Target, microsomal glutathione S-transferase 3 from Helotiales (possibly one domain of it): MATLDPTYGYVLLAAASTFVMNAIHTVNTGKYRKAAKIPYPAAYAPDSRTDEAAVRFNCAQRAHAHFIENQVTALGSLMLAGLRFPLTAAVFGLGWSVSRYFYMTG
Starting binder, an 89-residue minibinder: HEIFDKIIKIILKIIKASGEDEEEILVDFAAAMIKALEDGSDPEEVFLKFAKKEGNNPDYIALLLLFYNFLKSLYDAIERIERRRKELQ

The target is a membrane enzyme, and the site is largely greasy. Its helices offer L78, L80, A81, L87, T88, A89, V91, F92, W96, F102 and Y103, with F85 in a loop. Positive charge sits around this surface at R56, R84 and R100.

The binder answers mainly with helix 4. L63, L66, F67 and F70 gather around the target's F92, A77 rests against F102 and Y103, and R80 hydrogen-bonds to the backbone of Y103 and G106. Helix 1 adds I11 and I15, while E20, in the loop after it, hydrogen-bonds to T88 and to the backbone of L87 and T88.

Everything here, structures and binding outcomes alike, is computed; nothing was measured in the lab. Each mutant is compared with the running best, and replaces it only if predicted to bind better.

D21P + N57D + A62I

Problem: How would you describe the impact of D21P + N57D + A62I on binding? Two mutations are in loops; A62 is on helix 4, against the target's L80 and A81.

Solution: Negligible, most likely, so the running best stays. P21 now touches F85 and T88, D57 forms a salt bridge with R84, as does the existing D59, and the larger I62 also reaches S77. The contacts look richer, and don't explain why the prediction is flat.

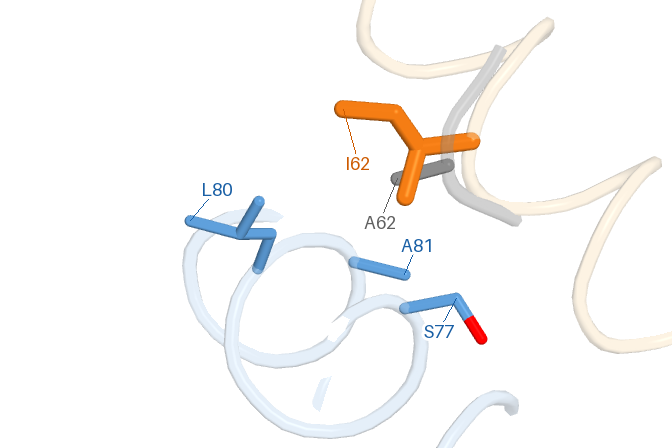
A62I beside the target's S77, L80 and A81, with the old side chain in gray, the new one in orange and the target in blue. Dashes in these pictures mark polar contacts in a single prediction; a bond that most other predictions lack is treated as absent in the text.

I15V

Problem: If I15V were adopted, would it be worth keeping for binding purposes? I15, on helix 1, packs against the target's T88, V91 and F92.

Solution: Not especially; predicted binding barely changes, and I15 stays. V15 still meets T88 and F92 but loses V91. Valine is slightly smaller yet just as greasy, which probably explains the tolerance.

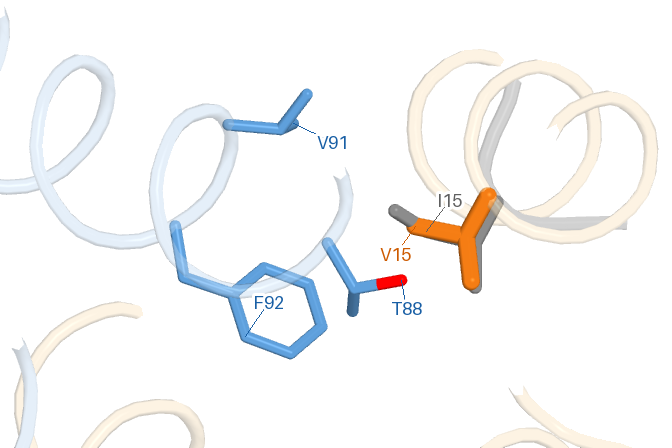
I15V near the target's T88, V91 and F92.

I14V + Y60Q + A77R

Problem: Relative to the running best, would I14V + Y60Q + A77R be expected to raise or lower binding to the target? I14 only grazes V91, Y60 packs on F85, and A77 sits against F102 and Y103.

Solution: Lower it, most likely, and by a lot; the running best stands. The models no longer settle on a reliable way of docking, so no new contacts can be read. A long, charged arginine replacing a small alanine beside two aromatic residues is a plausible culprit, but the three mutations can't be separated.

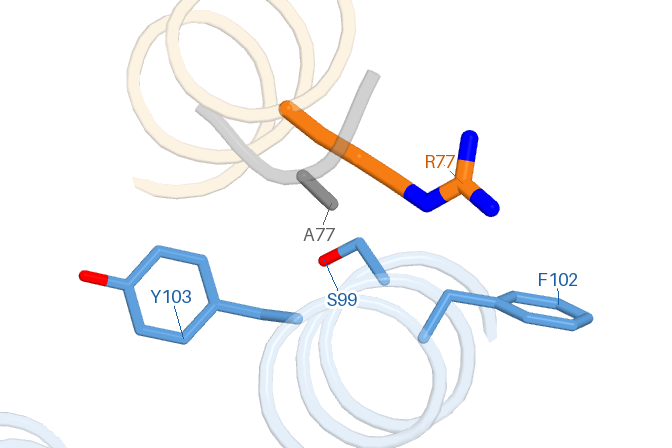
A77R by the target's S99, F102 and Y103.

S18L

Problem: What does S18L do to affinity for the target? S18 lies near the end of helix 1, touching the target's L87.

Solution: It leaves predicted affinity about unchanged, and the serine stays. L18 touches the same L87 and gains no other contact. Leucine suits a greasy neighbor in principle, but the extra bulk seems to find little new to hold.

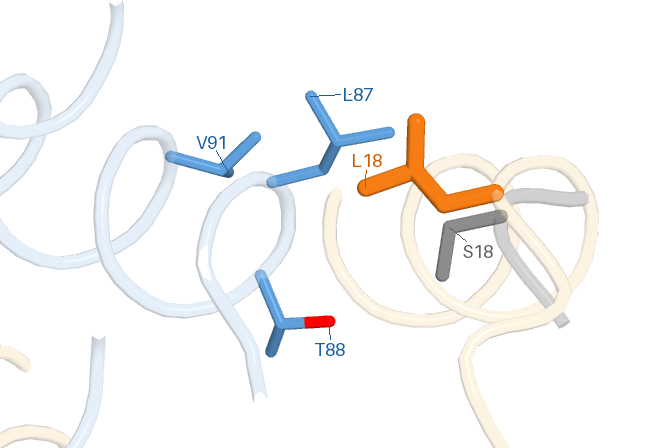
S18L near the target's L87, T88 and V91.

F67Y

Problem: Does F67Y help or hurt? F67 is on helix 4, packed against the target's F92.

Solution: It hurts, according to the prediction, so F67 stays. Y67 still packs on F92, but nearby contacts thin out: I15 loses V91, L63 loses T88 and F70 loses W96. New touches from E22 to F85 and A77 to S99 don't make up for it. The likely problem is tyrosine's polar hydroxyl in a greasy setting.

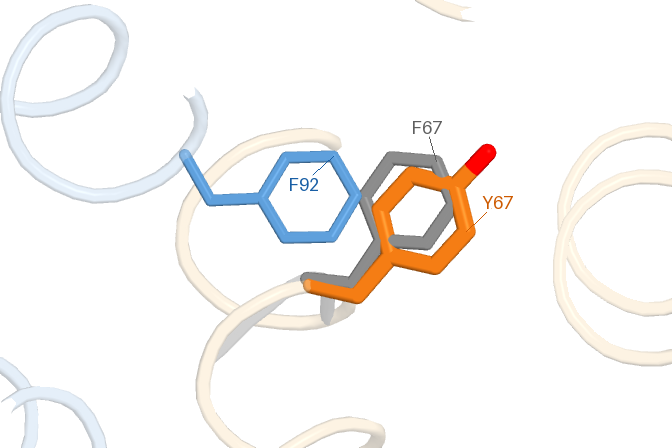
F67Y against the target's F92.

N57D + D59T + L63F

Problem: How would you describe the impact of N57D + D59T + L63F on binding? N57 has no steady contact, D59 sits against the target's R84, and L63 packs on A81, F85, T88 and F92.

Solution: Strongly negative, most likely; none of the three is kept. D57 gains a salt bridge with R84, and F63 keeps all of L63's contacts. T59, though, has no charge to offer R84 and only grazes it. Elsewhere, I11 loses V91 and F70 loses W96. Losing the acid at 59 may contribute, but the mutant doesn't isolate it.

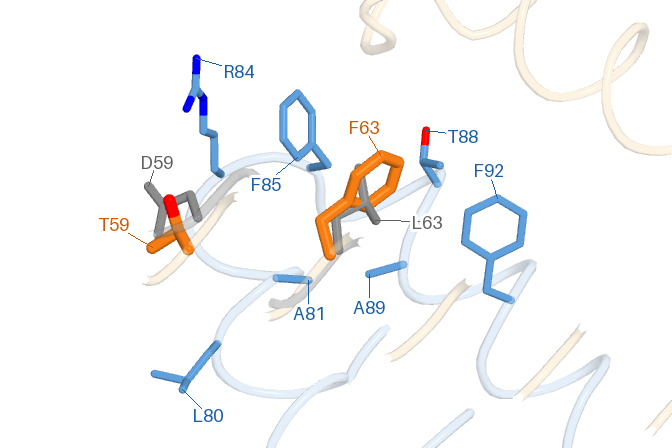
L63F and D59T among the target's L80, A81, R84, F85, T88, A89 and F92.

F70Q

Problem: If F70Q were adopted, would it be worth keeping for binding purposes? F70, on helix 4, packs on the target's F92, G95 and W96.

Solution: No, predicted binding falls sharply, and F70 stays. Q70 still touches F92 and G95 but lets go of W96. E22 picks up F85 and a hydrogen bond to T88, which evidently doesn't compensate. A polar side chain is probably a poor substitute for an aromatic ring between these residues.

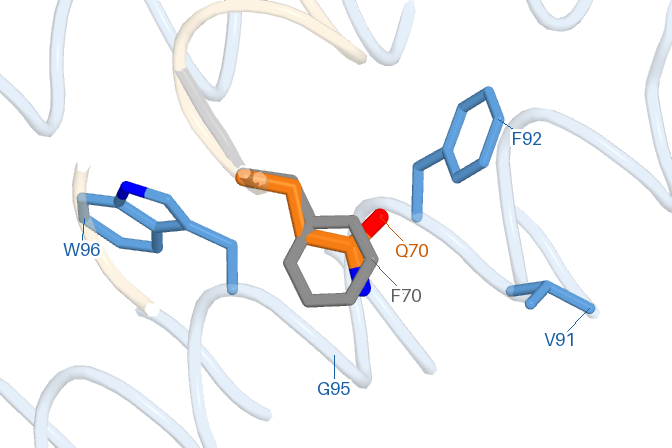
F70Q facing the target's V91, F92, G95 and W96.

F67L

Problem: Relative to the running best, would F67L be expected to raise or lower binding to the target? This is the helix 4 position that packs on F92.

Solution: Lower it, most likely, and by a wide margin; phenylalanine stays. L67 still reaches F92, but I11 loses V91, L63 loses T88 and F70 loses W96. Leucine is greasy but not aromatic. Since F67Y also fares worse, position 67 seems to want a ring without a polar group.

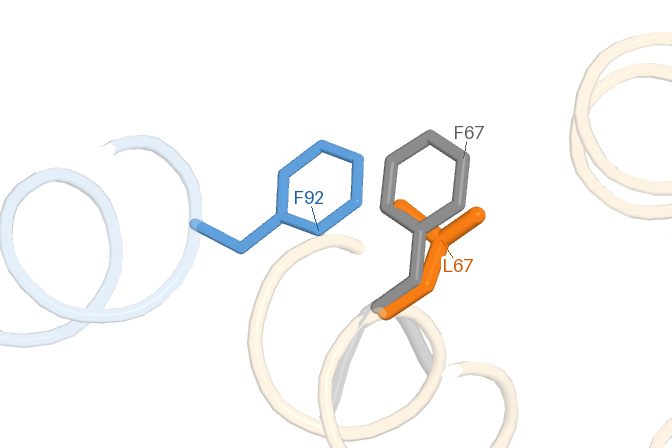
F67L against the target's F92.

I15F + L66S + R80E

Problem: What does I15F + L66S + R80E do to affinity for the target? I15 packs on T88, V91 and F92; L66 on L78, A89 and F92; R80 hydrogen-bonds to the backbone of Y103 and G106.

Solution: It lowers predicted affinity heavily, and the running best stands. F15 keeps its contacts, but S66 gives up L78 and A89, and E80 loses both hydrogen bonds, keeping only Y103. Shrinking a greasy residue to a small polar one and reversing a charge are both plausible causes, which this mutant can't tell apart.

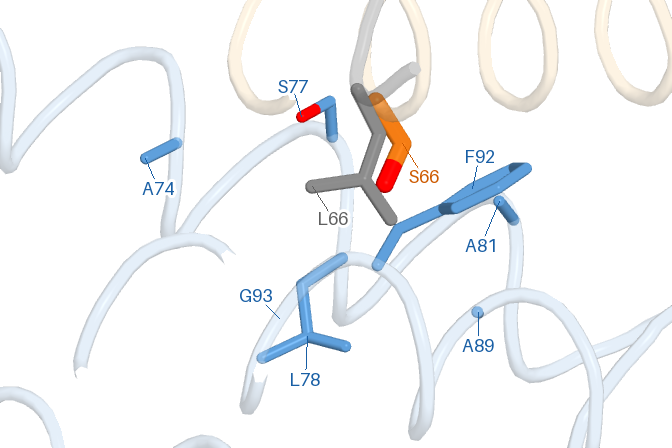
L66S among the target's A74, S77, L78, A81, A89, F92 and G93.

N69H

Problem: Does N69H help or hurt? N69, on helix 4, just grazes the target's N70, T73 and W96.

Solution: Neither, by the prediction, so the asparagine stays. H69 gains a hydrogen bond to T73 and packs on T73 and A74. Meanwhile L65 loses T73 and F70 loses W96, so the gains may simply be offset by losses next door.

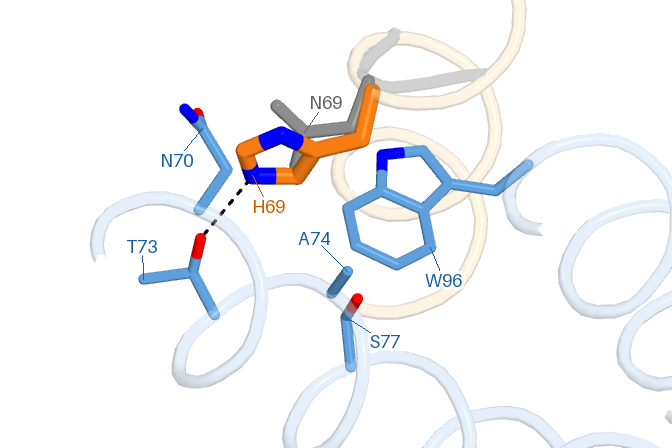
N69H near the target's N70, T73, A74, S77 and W96.

I14H + D59F + R80W

Problem: How would you describe the impact of I14H + D59F + R80W on binding? I14 is at the edge of contact with V91, D59 lies against R84, and R80 holds the backbone of Y103 and G106.

Solution: Strongly negative, most likely; all three are dropped. The models find no dependable docked arrangement, so the new contacts are unknown. The mutant removes an acid near a target arginine and a basic residue that hydrogen-bonds, either of which could matter.

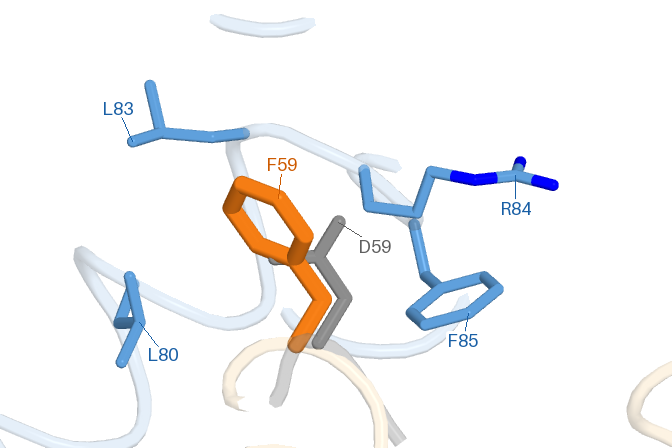
D59F near the target's L80, L83, R84 and F85.

L26V

Problem: If L26V were adopted, would it be worth keeping for binding purposes? L26, on helix 2, packs on the target's F92.

Solution: Not especially; predicted binding barely changes, and the leucine stays. V26 still packs on F92, as one greasy residue for another should. E22 also gains F85 and a hydrogen bond to T88, yet the prediction shows no benefit from them.

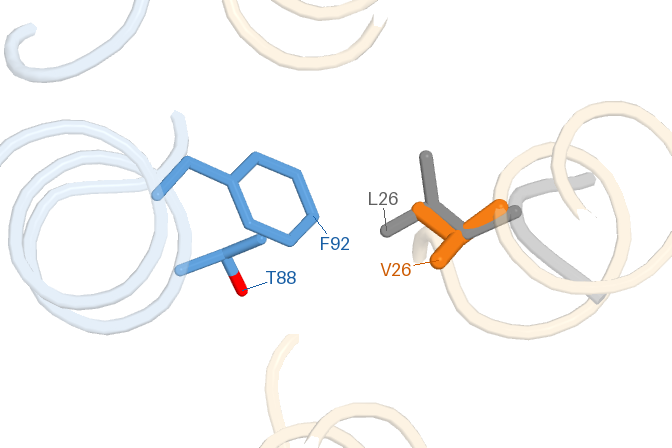
L26V near the target's T88 and F92.

N57D + A62I + D76E

Problem: Relative to the running best, would N57D + A62I + D76E be expected to raise or lower binding to the target? D76, on helix 4, packs on the target's Y103; the other two mutations have appeared before, alongside D21P.

Solution: Raise it, most likely, so all three carry forward. D57 pairs with R84, I62 covers S77, L80 and A81, and E76 keeps Y103 while adding a salt bridge with R100. S73 also hydrogen-bonds to R100. Glutamate's extra length may help it reach that arginine. D76E is the new ingredient, but D21P is also absent, so credit stays shared.

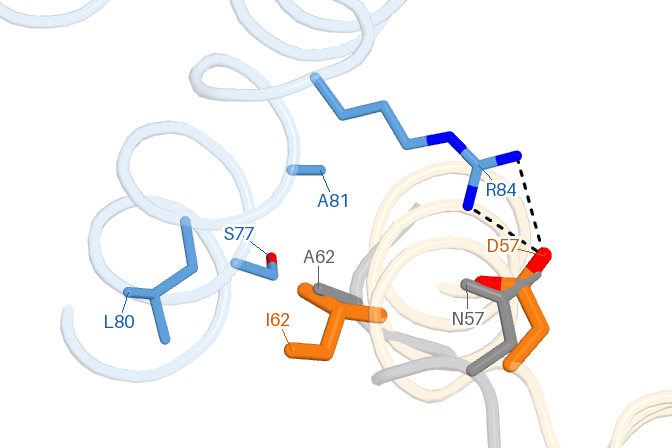
A62I and N57D near the target's S77, L80, A81 and R84.

R80K

Problem: What does R80K do to affinity for the target? In the running best, R80 hydrogen-bonds to Y103's side chain and to G106's backbone, and packs on both residues.

Solution: It raises predicted affinity, and K80 joins the running best. K80 still packs on Y103 and G106, now with a hydrogen bond to Y103's backbone alone. The backbone of S73 gains a hydrogen bond to R100. Lysine keeps the positive charge, but the contacts don't clearly show why it does better than arginine.

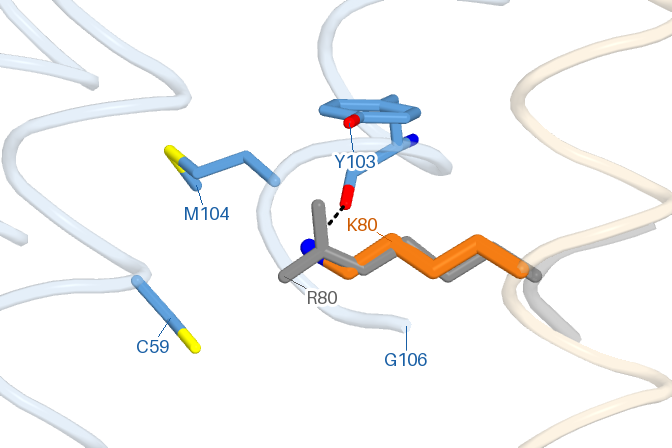
R80K near the target's C59, Y103, M104 and G106.

I34V

Problem: Does I34V help or hurt? I34 is on helix 2, with no steady contact to the target.

Solution: Neither, by the prediction, and I34 stays. V34 makes no steady contact either. A small change between two greasy residues away from the interface would be expected to matter little.

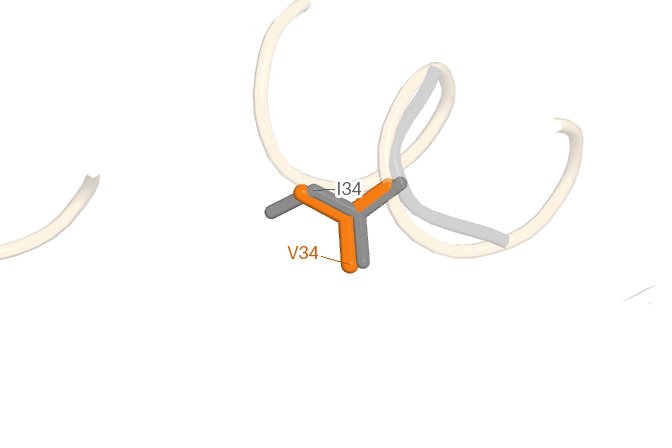
I34V, with no target residue close enough to be drawn.

R84K

Problem: How would you describe the impact of R84K on binding? The binder's R84, on helix 4, sits close to the target's R56, like charge facing like.

Solution: Negligible, most likely, so the arginine stays. K84 is also positive and also close to R56, so the unfavorable pairing remains, which probably explains the flat result.

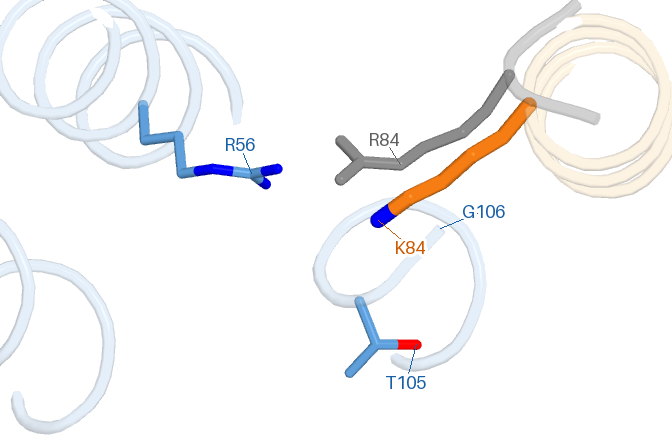
R84K near the target's R56, T105 and G106.

A77I

Problem: If A77I were adopted, would it be worth keeping for binding purposes? A77, on helix 4, packs on the target's F102 and Y103.

Solution: No, predicted binding declines severely, and A77 stays. I77 keeps both aromatics and adds S99, but S73's backbone loses its hydrogen bond to R100 and L74 loses S99. Isoleucine is greasy enough, so its bulk is the likelier trouble.

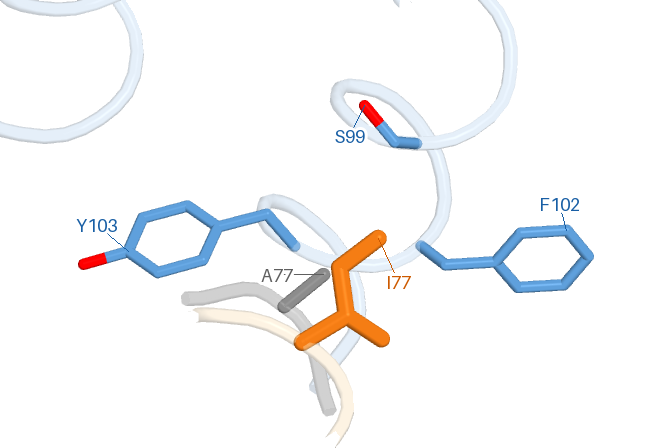
A77I by the target's S99, F102 and Y103.

F70S

Problem: Relative to the running best, would F70S be expected to raise or lower binding to the target? F70 packs on F92, G95 and W96.

Solution: Lower it, most likely, and by a large amount; F70 stays. S70 hydrogen-bonds to the backbone of F92 but loses the packing on all three residues. As with F70Q, a polar group seems unable to replace the ring.

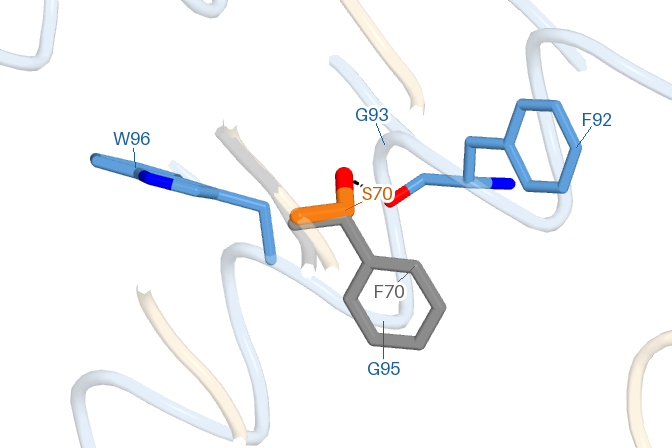
F70S near the target's F92, G93, G95 and W96.

The best design

The overall best is the starting binder with N57D + A62I + D76E + R80K, predicted to bind better than the start: HEIFDKIIKIILKIIKASGEDEEEILVDFAAAMIKALEDGSDPEEVFLKFAKKEGNDPDYIILLLLFYNFLKSLYEAIEKIERRRKELQ

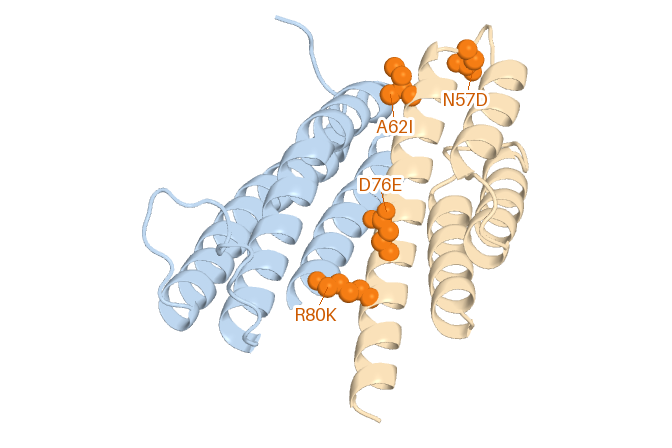
The whole final complex, with the target in pale blue, the binder in pale orange and the changed side chains as orange spheres.

What this target wants from a binder

The predictions favor a greasy helix 4 with aromatic rings at its center. Keep phenylalanine at 67 and 70: every replacement tried there is predicted to weaken binding. Keep 77 small, since isoleucine alone does serious harm. A large greasy residue at 66 also looks wise, though L66S was tested only in company.

Around that core, charge should complement the target. Acids at 57 and 76 can pair with R84 and R100, and isoleucine at 62 fits beside them, though their benefit is shown only as a set. An acid at 59, near R84, looks worth keeping, with similar doubt. At 80, lysine is favored over arginine, while glutamate and tryptophan appear only in failing combinations.

Positions 15 and 26 tolerate valine, and 18, 34, 69 and 84 gave little response to the single changes tried. What to avoid is polar groups in the aromatic core, bulk at 77, and trusting a new contact by itself: several mutants gain contacts without any predicted gain in binding.